A valine in a surface loop is the landmark of this site on the target, a YokE-like PH domain-containing protein from Enterococcus. Side chains from two helices of a 64-residue minibinder gather around it.

Target sequence: MKWIVKKDDLESYRAKFHGKLAGYAEEAKMIALPTPKYFIVVVDEEKIHLIQLDLQFHEKGMQTIMIHEITKLQLGGVVNKKVQIQTPSTTVKLMIKPLAIGIKEEQKALIDRFTRMSR

Starting binder sequence: SMSPKQIVDRYNEAGFYDIDEVVNFLKEAMAGLSSSEIAELARRAANLGDDDLEDAVIAVALDQ

Predicted structure:
């Protein structure tokens, strides 16, 4: 069954983690696997929280990236945005879909936030 | 009017560099298409592995 992230889901996580915004992302991959990783992304002035979800909306894990530790953030793509975030200890690759049904405003805000960070 | 194949070919030739260009192109190109033609367009995008085009086709179709 295809995952459908709703606006209320994003708001719940934004509030839970005291974020400025929340959006949806997938793991960016060169080769499609049967079940790509899905994330709710919550961002504030200091941190990026990546909350991994399965197809049943259960949390499978969470990773937090401190913004001050980011050494490189790159953003590419025409429609779907591929974001690579590098710190000394990790590299994270995300794909953000601006046309995701029902959450276009949240997705645009997330893309704009990463765009400001990529300068 | 353009067939699904012609739409894909024009999209590939155009080299669009932002989402607004892609969406505006598809709104114009898809305006005259039947439901079966829209489904074929989405299928062609999926077969090419072009997630950008597939997602944009679906989004434009749902807005119309």
């Amino acid at each position: 069954m295809k995952w459908i992230v709703k606006k209320d889901d994003l708001e719940s996580y934004r509030a839970k983690f005291h974020g400025k915004l929340a959006g949806y992302a997938e793991e960016a991959k060169m080769i499609a696997l049967p079940t790509p990783k899905y994330f709710i992304v919550v961002v504030d002035e200091e941190k990026i929280h990546l909350i991994q979800l399965d197809l049943q909306f259960h949390e499978k894990g969470m990773q937090t990236i401190m913004i001050h530790e980011i050494t490189k953030l790159q953003l590419g793509g025409v429609v779907n945005k591929k974001v690579q975030i590098q710190t000394p200890s990790t590299t994270v690759k995300l794909m953000i879909k601006p046309l995701a049904i029902g959450i276009k405003e949240e997705q645009k805000a997330l893309i704009d936030r990463f765009t400001r960070m990529s300068r | 009017s353009m067939s699904p194949k012609q739409i894909v070919d024009r999209y590939n030739e155009a080299g669009f560099y932002d989402i607004d260009e892609v969406v505006n192109f598809l709104k114009e190109a898809m305006a005259g298409l039947s439901s079966s033609e829209i489904a074929e367009l989405a299928r062609r995008a999926a077969n090419l592995g072009d997630d950008d085009l597939e997602d944009a086709v679906i989004a434009v179709a749902l807005d119309q």

That valine is the target's V79. From the binder's helix 2, I19 and V22 rest against it, and I19 also meets target P98 and L99 and forms a backbone-to-backbone hydrogen bond with target V78. From helix 4, D52 lies against V79 and hydrogen-bonds to the target backbone at V79 and N80. Further along that helix, D55 engages target N80 and K97, A59 meets target L99, L62 meets target I101, and D63 forms a salt bridge with target K104.

All structures and binding changes here come from computation, not from laboratory measurement. Each design is made from, and compared with, the best one so far, called the template.

The Y17K variant gives a gain in predicted affinity. Position 17 lies in a binder loop, where tyrosine and lysine alike only graze target V78. An aromatic ring gives way to a flexible, positively charged chain, but no new contact appears to explain the gain. This design becomes the template.

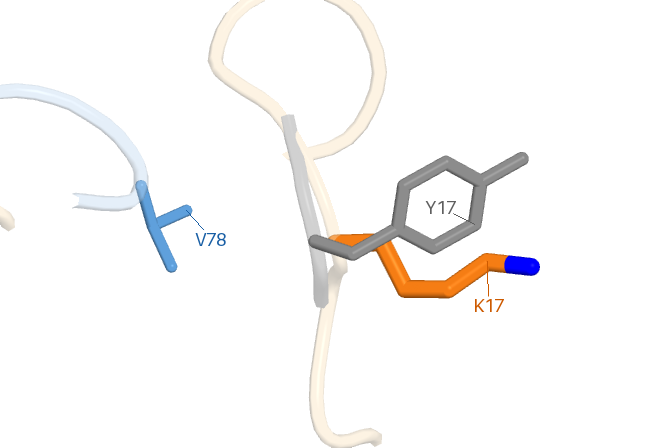
Y17K beside target V78, with the old side chain in gray, the new one in orange and the target in blue. Only one of the repeated predictions is pictured each time, with dashes for its possible hydrogen bonds; some don't hold up in repeat predictions, and the text doesn't count them.

As a result of I19V, predicted affinity toward the target rises. Valine is one carbon smaller than isoleucine, yet it keeps the backbone hydrogen bond to target V78 and the packing against V79, P98 and L99. Elsewhere, binder V23 now reaches target L99, and binder D63 regains its salt bridge with K104, which the Y17K template lacks. The smaller side chain may let helix 2 settle closer to the target. I19V is carried forward.

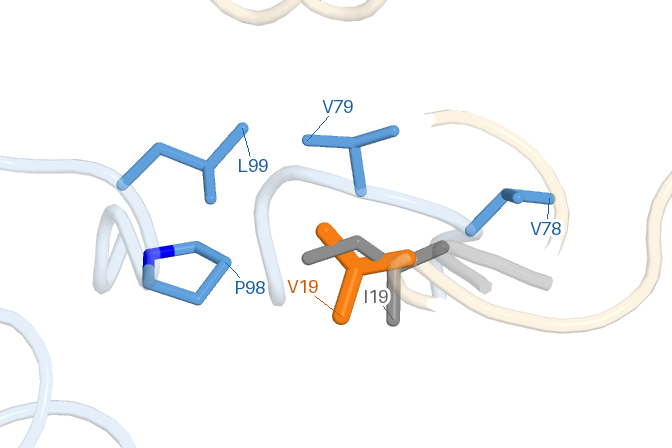
I19V among target V78, V79, P98 and L99.

A56G together with D63E is flagged as probably looser than the template in the prediction. Both sit in helix 4. Glycine, like alanine, only brushes target L99, and glutamate keeps the salt bridge with target K104, while binder V19 loses its packing against target P98. Glycine may weaken the helix, or the longer acid may shift it, but the two effects cannot be separated here. Neither replacement is kept.

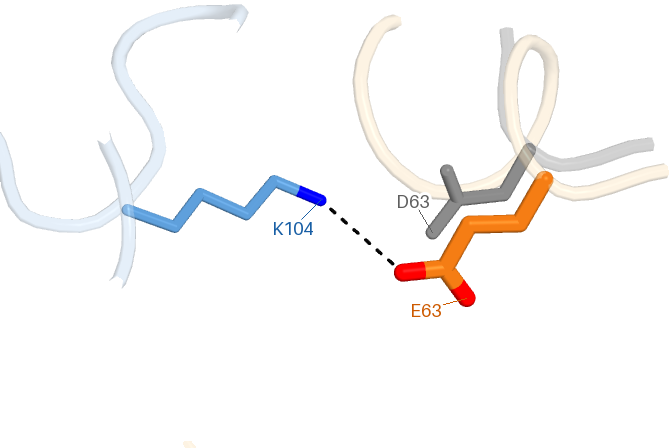
D63E next to target K104.

With D55E, the modelled complex seems more loosely bound. In this template, binder D55 hydrogen-bonds to target N80. Glutamate carries the same charge one methylene further from helix 4, and it instead lies along target K97 and forms a salt bridge with it. The exchange suggests that pairing with K97 does not make up for letting go of N80. The template keeps D55.

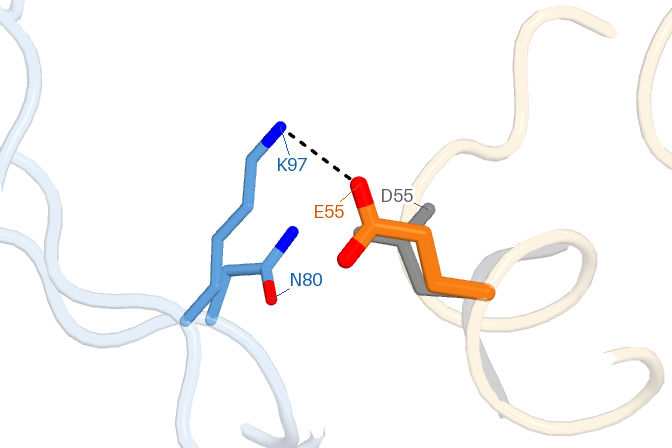
D55E with target N80 and K97.

The A59I variant shows a large loss of predicted affinity. Binder A59 presents just a methyl group from helix 4 to target L99, and with isoleucine there, the binder can no longer be placed reliably on the target. A hydrophobic neighbor does not always call for a larger hydrophobic residue. The likely reading is that the helix already lies too close to admit a branched side chain. Alanine stays.

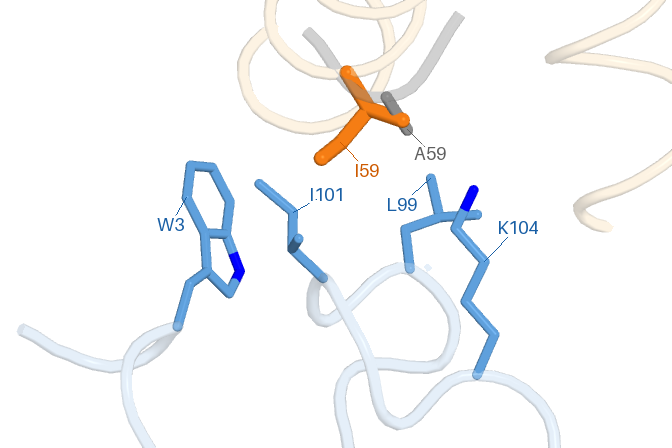
A59I with target W3, L99, I101 and K104.

As a result of D51E, the binder is predicted to gain affinity. Aspartate at this helix 4 position makes only glancing contact with target N80. Glutamate reaches far enough to form a salt bridge with target K97, although it also comes near the like charge of target E26. The attraction appears to outweigh the repulsion, and E51 joins the template. The same lengthening that costs a hydrogen bond at position 55 has little to disturb here.

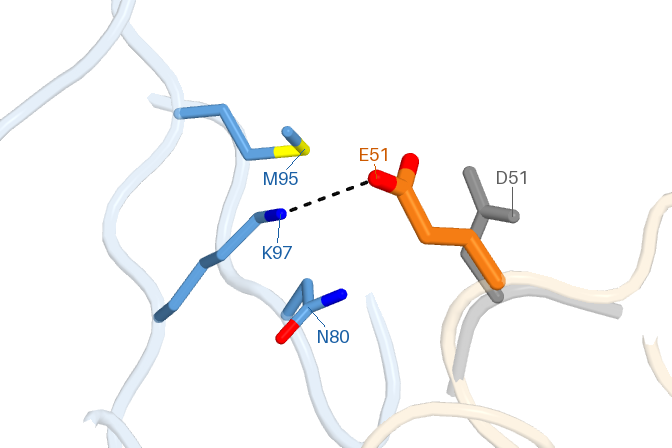
D51E near target N80, M95 and K97.

The prediction flags D52T as probably far looser than the template. Binder D52 now hydrogen-bonds to the side chain of target N80 as well as to the backbone of V79 and N80, while resting against V79. Threonine leaves the binder without a dependable pose. Backbone NH groups are good partners for a carboxylate, and a short, neutral side chain with one hydroxyl probably cannot stand in for it. The replacement is dropped.

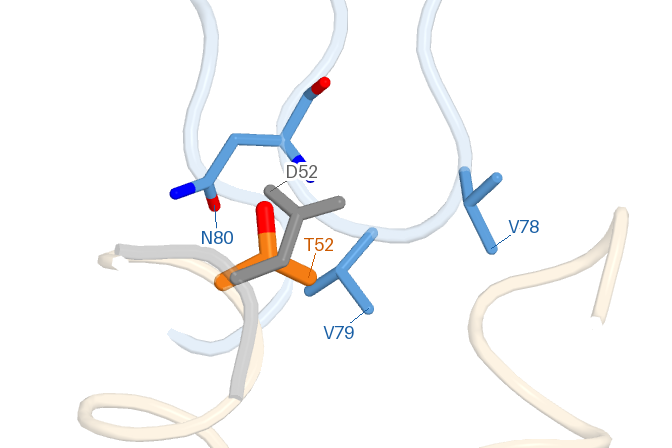
D52T laid onto the template's pose, with target V78, V79 and N80.

With D55G, the complex is expected to be more loosely bound. In the current template, binder D55 has both a hydrogen bond to target N80 and a salt bridge with target K97. Glycine makes no lasting contact, and binder E51 loses its own bridge to K97 as well. This suggests that the aspartate helps organize the surrounding polar network, though glycine's flexibility in a helix could also contribute. D55 is retained.

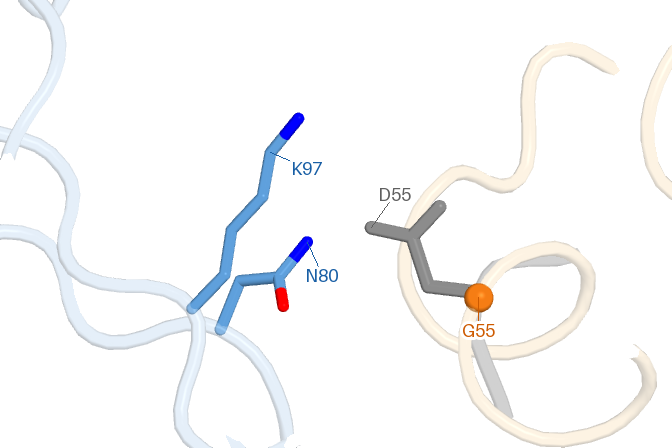
D55G beside target N80 and K97.

The D52E variant brings a steep drop in predicted affinity. Glutamate lies against target V79 and N80 and still bonds to the N80 backbone, but the hydrogen bonds to the V79 backbone and the N80 side chain are gone. Binder D55 also loses its hold on N80 and K97. Since the charge is unchanged, the extra length is the probable cause, perhaps by nudging helix 4 away from the loop. The template is unchanged.

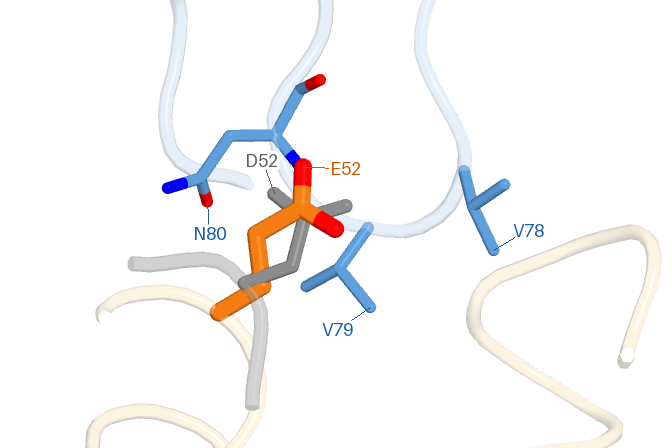
D52E with target V78, V79 and N80.

As a result of F16V, predicted affinity falls sharply. Both side chains at this binder loop position only skim target V78, so the contacts do not explain the loss. One possibility is that the large ring supports the binder's own fold just ahead of helix 2. F16 stays.

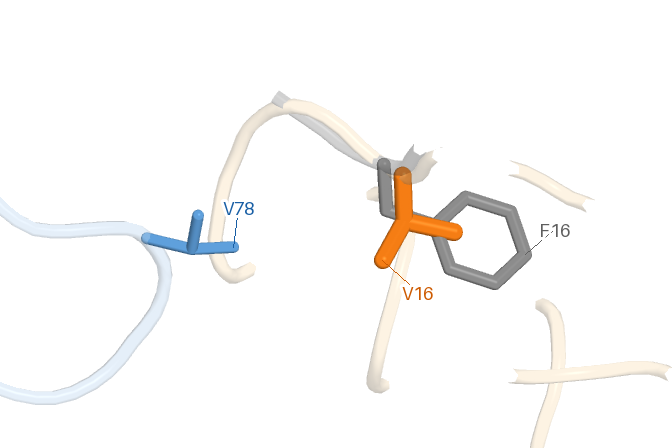
F16V near target V78.

D55V is flagged as likely to bind far more loosely than the template, according to the prediction. The aspartate's links to target N80 and K97 give way to a complex with no trustworthy arrangement. Valine's side chain can offer neither a hydrogen bond nor a charge, and its branching next to the backbone suits a helix poorly. Either feature could contribute, and the design is set aside.

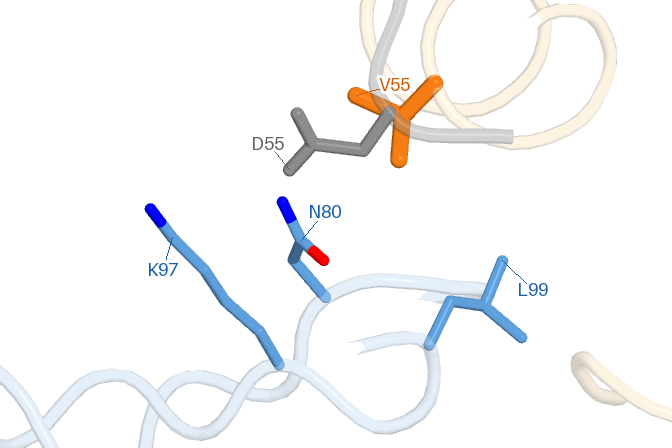
D55V with target N80, K97 and L99.

With D52L, the computed complex seems much more loosely bound. Leucine branches at the same carbon as aspartate and has a broadly similar outline, but it cannot accept hydrogen bonds from target V79 and N80. No convincing pose emerges. Hydrophobic contact with V79 thus appears to be no substitute for the polar bonds at this position, and D52 remains.

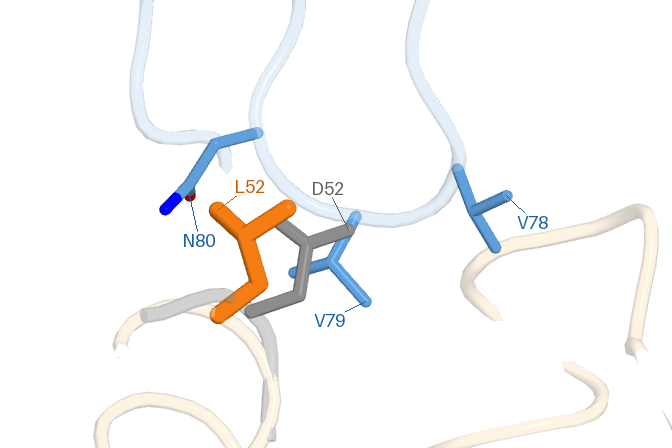
D52L superposed on the template's pose, beside target V78, V79 and N80.

The A46E variant comes out about level with the template in predicted affinity. Position 46 is in binder helix 3, and neither alanine nor glutamate makes sustained contact with the target. Both residues are comfortable in helices, so little change is a reasonable result for a position away from the interface. The replacement is not adopted.

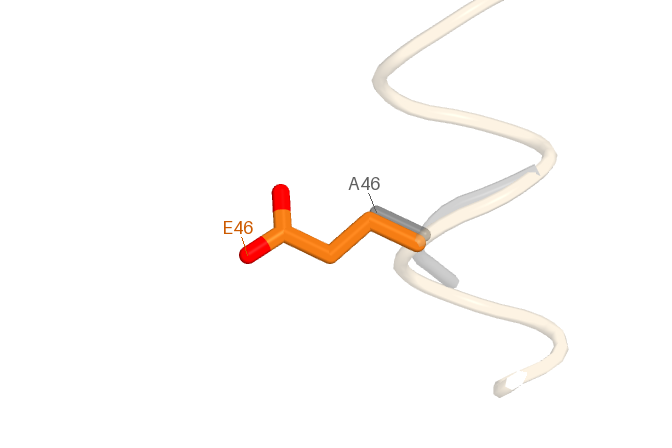
A46E, with no target residue close enough to be drawn.

As a result of D52H, much of the predicted affinity is lost. The binder has no well-defined placement once histidine takes over from the aspartate bonded to target V79 and N80. Histidine can form hydrogen bonds, but its ring is bulkier and carries no negative charge, so polarity alone does not seem to satisfy this loop. The template again keeps D52.

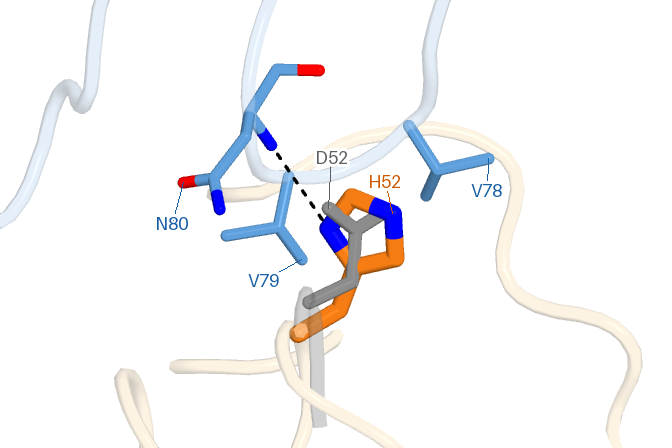
D52H alongside target V78, V79 and N80.

A56S together with L62F is flagged as probably tighter than the template in the prediction. In helix 4, serine lightly touches target V79 as well as L99, which alanine already brushes. Phenylalanine takes over leucine's packing against target I101. The ring may cover that hydrophobic side chain more fully, but neither replacement is tested alone, so the gain belongs to the pair. Both enter the template.

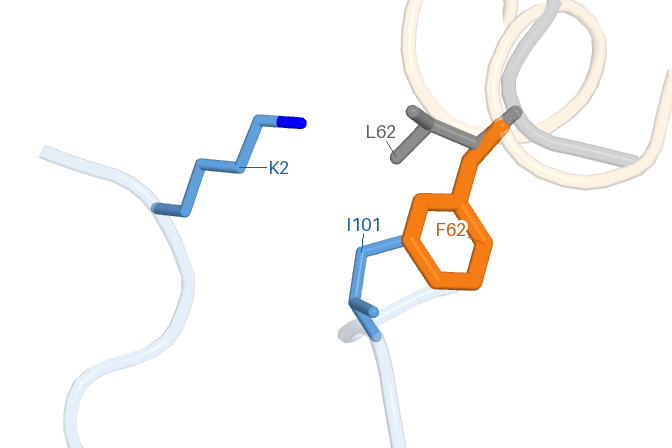
L62F with target K2 and I101.

With V22E, the modelled complex seems far more loosely bound. Binder V22 in helix 2 sits against target V79, a match of two nonpolar side chains, and the glutamate variant cannot be positioned with confidence. Burying a carboxylate there would probably strip it of water without supplying a charged partner. V22 is kept.

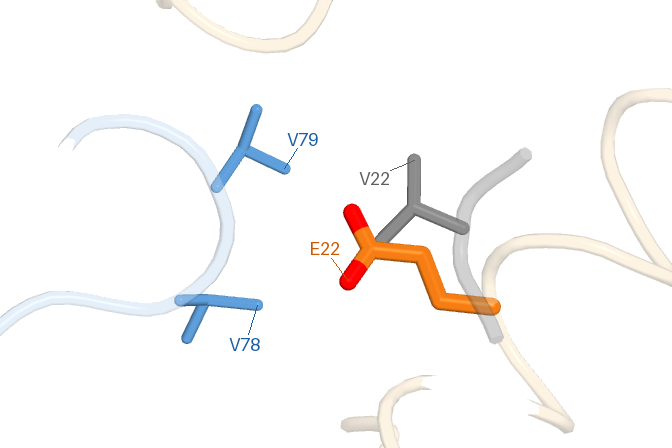
V22E laid onto the template's pose, with target V78 and V79.

The D52E variant, now made on the template carrying S56 and F62, again shows a large loss of predicted affinity. Glutamate rests against target V79 and N80 and bonds to the N80 backbone, but it lacks aspartate's bonds to the V79 backbone and the N80 side chain. The changes further along helix 4 evidently do not compensate, and the template stands.

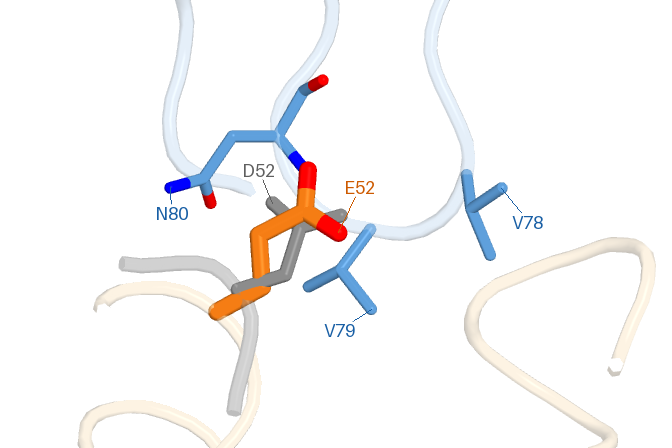
D52E in this design, with target V78, V79 and N80.

The best design in the series is the template carrying Y17K, I19V, D51E, A56S and L62F. It is predicted to bind far better than the starting design, and its interface is modelled with confidence.

Final binder sequence: SMSPKQIVDRYNEAGFKDVDEVVNFLKEAMAGLSSSEIAELARRAANLGDEDLEDSVIAVAFDQ

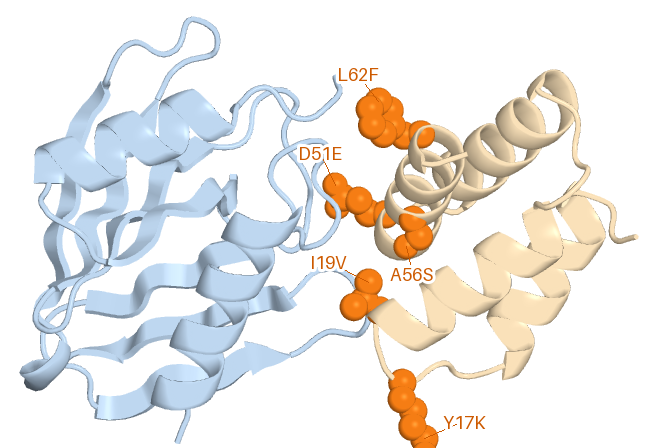
The whole final complex, with the target in pale blue, the binder in pale orange and the side chains that differ from the start as orange spheres.

Against this target, the predictions favor a close polar fit to the loop holding V79 and N80. Binder position 52 needs aspartate, whose short carboxylate meets the loop's backbone and the N80 side chain; threonine, glutamate, leucine and histidine all fare far worse. Aspartate is also preferred at binder position 55, where it links target N80 and K97. At position 51 the longer glutamate is favored, apparently because it reaches K97, while binder D63 pairs with target K104 at the far end of the helix.

Around those acids, the predictions favor nonpolar side chains of carefully matched size. Valines at binder positions 19, 22 and 23 cover target V79 and L99, with the backbone of V19 bonded to target V78, and a small alanine at 59 fits against L99. Phenylalanine at 62, facing target I101, is favored in combination with serine at 56. In the binder's loop, F16 and K17 are preferred for reasons the contacts do not reveal. The changes to avoid are added bulk at 59, a negative charge at 22, a smaller side chain at 16, and any replacement that gives up the hydrogen bonds of D52 or D55.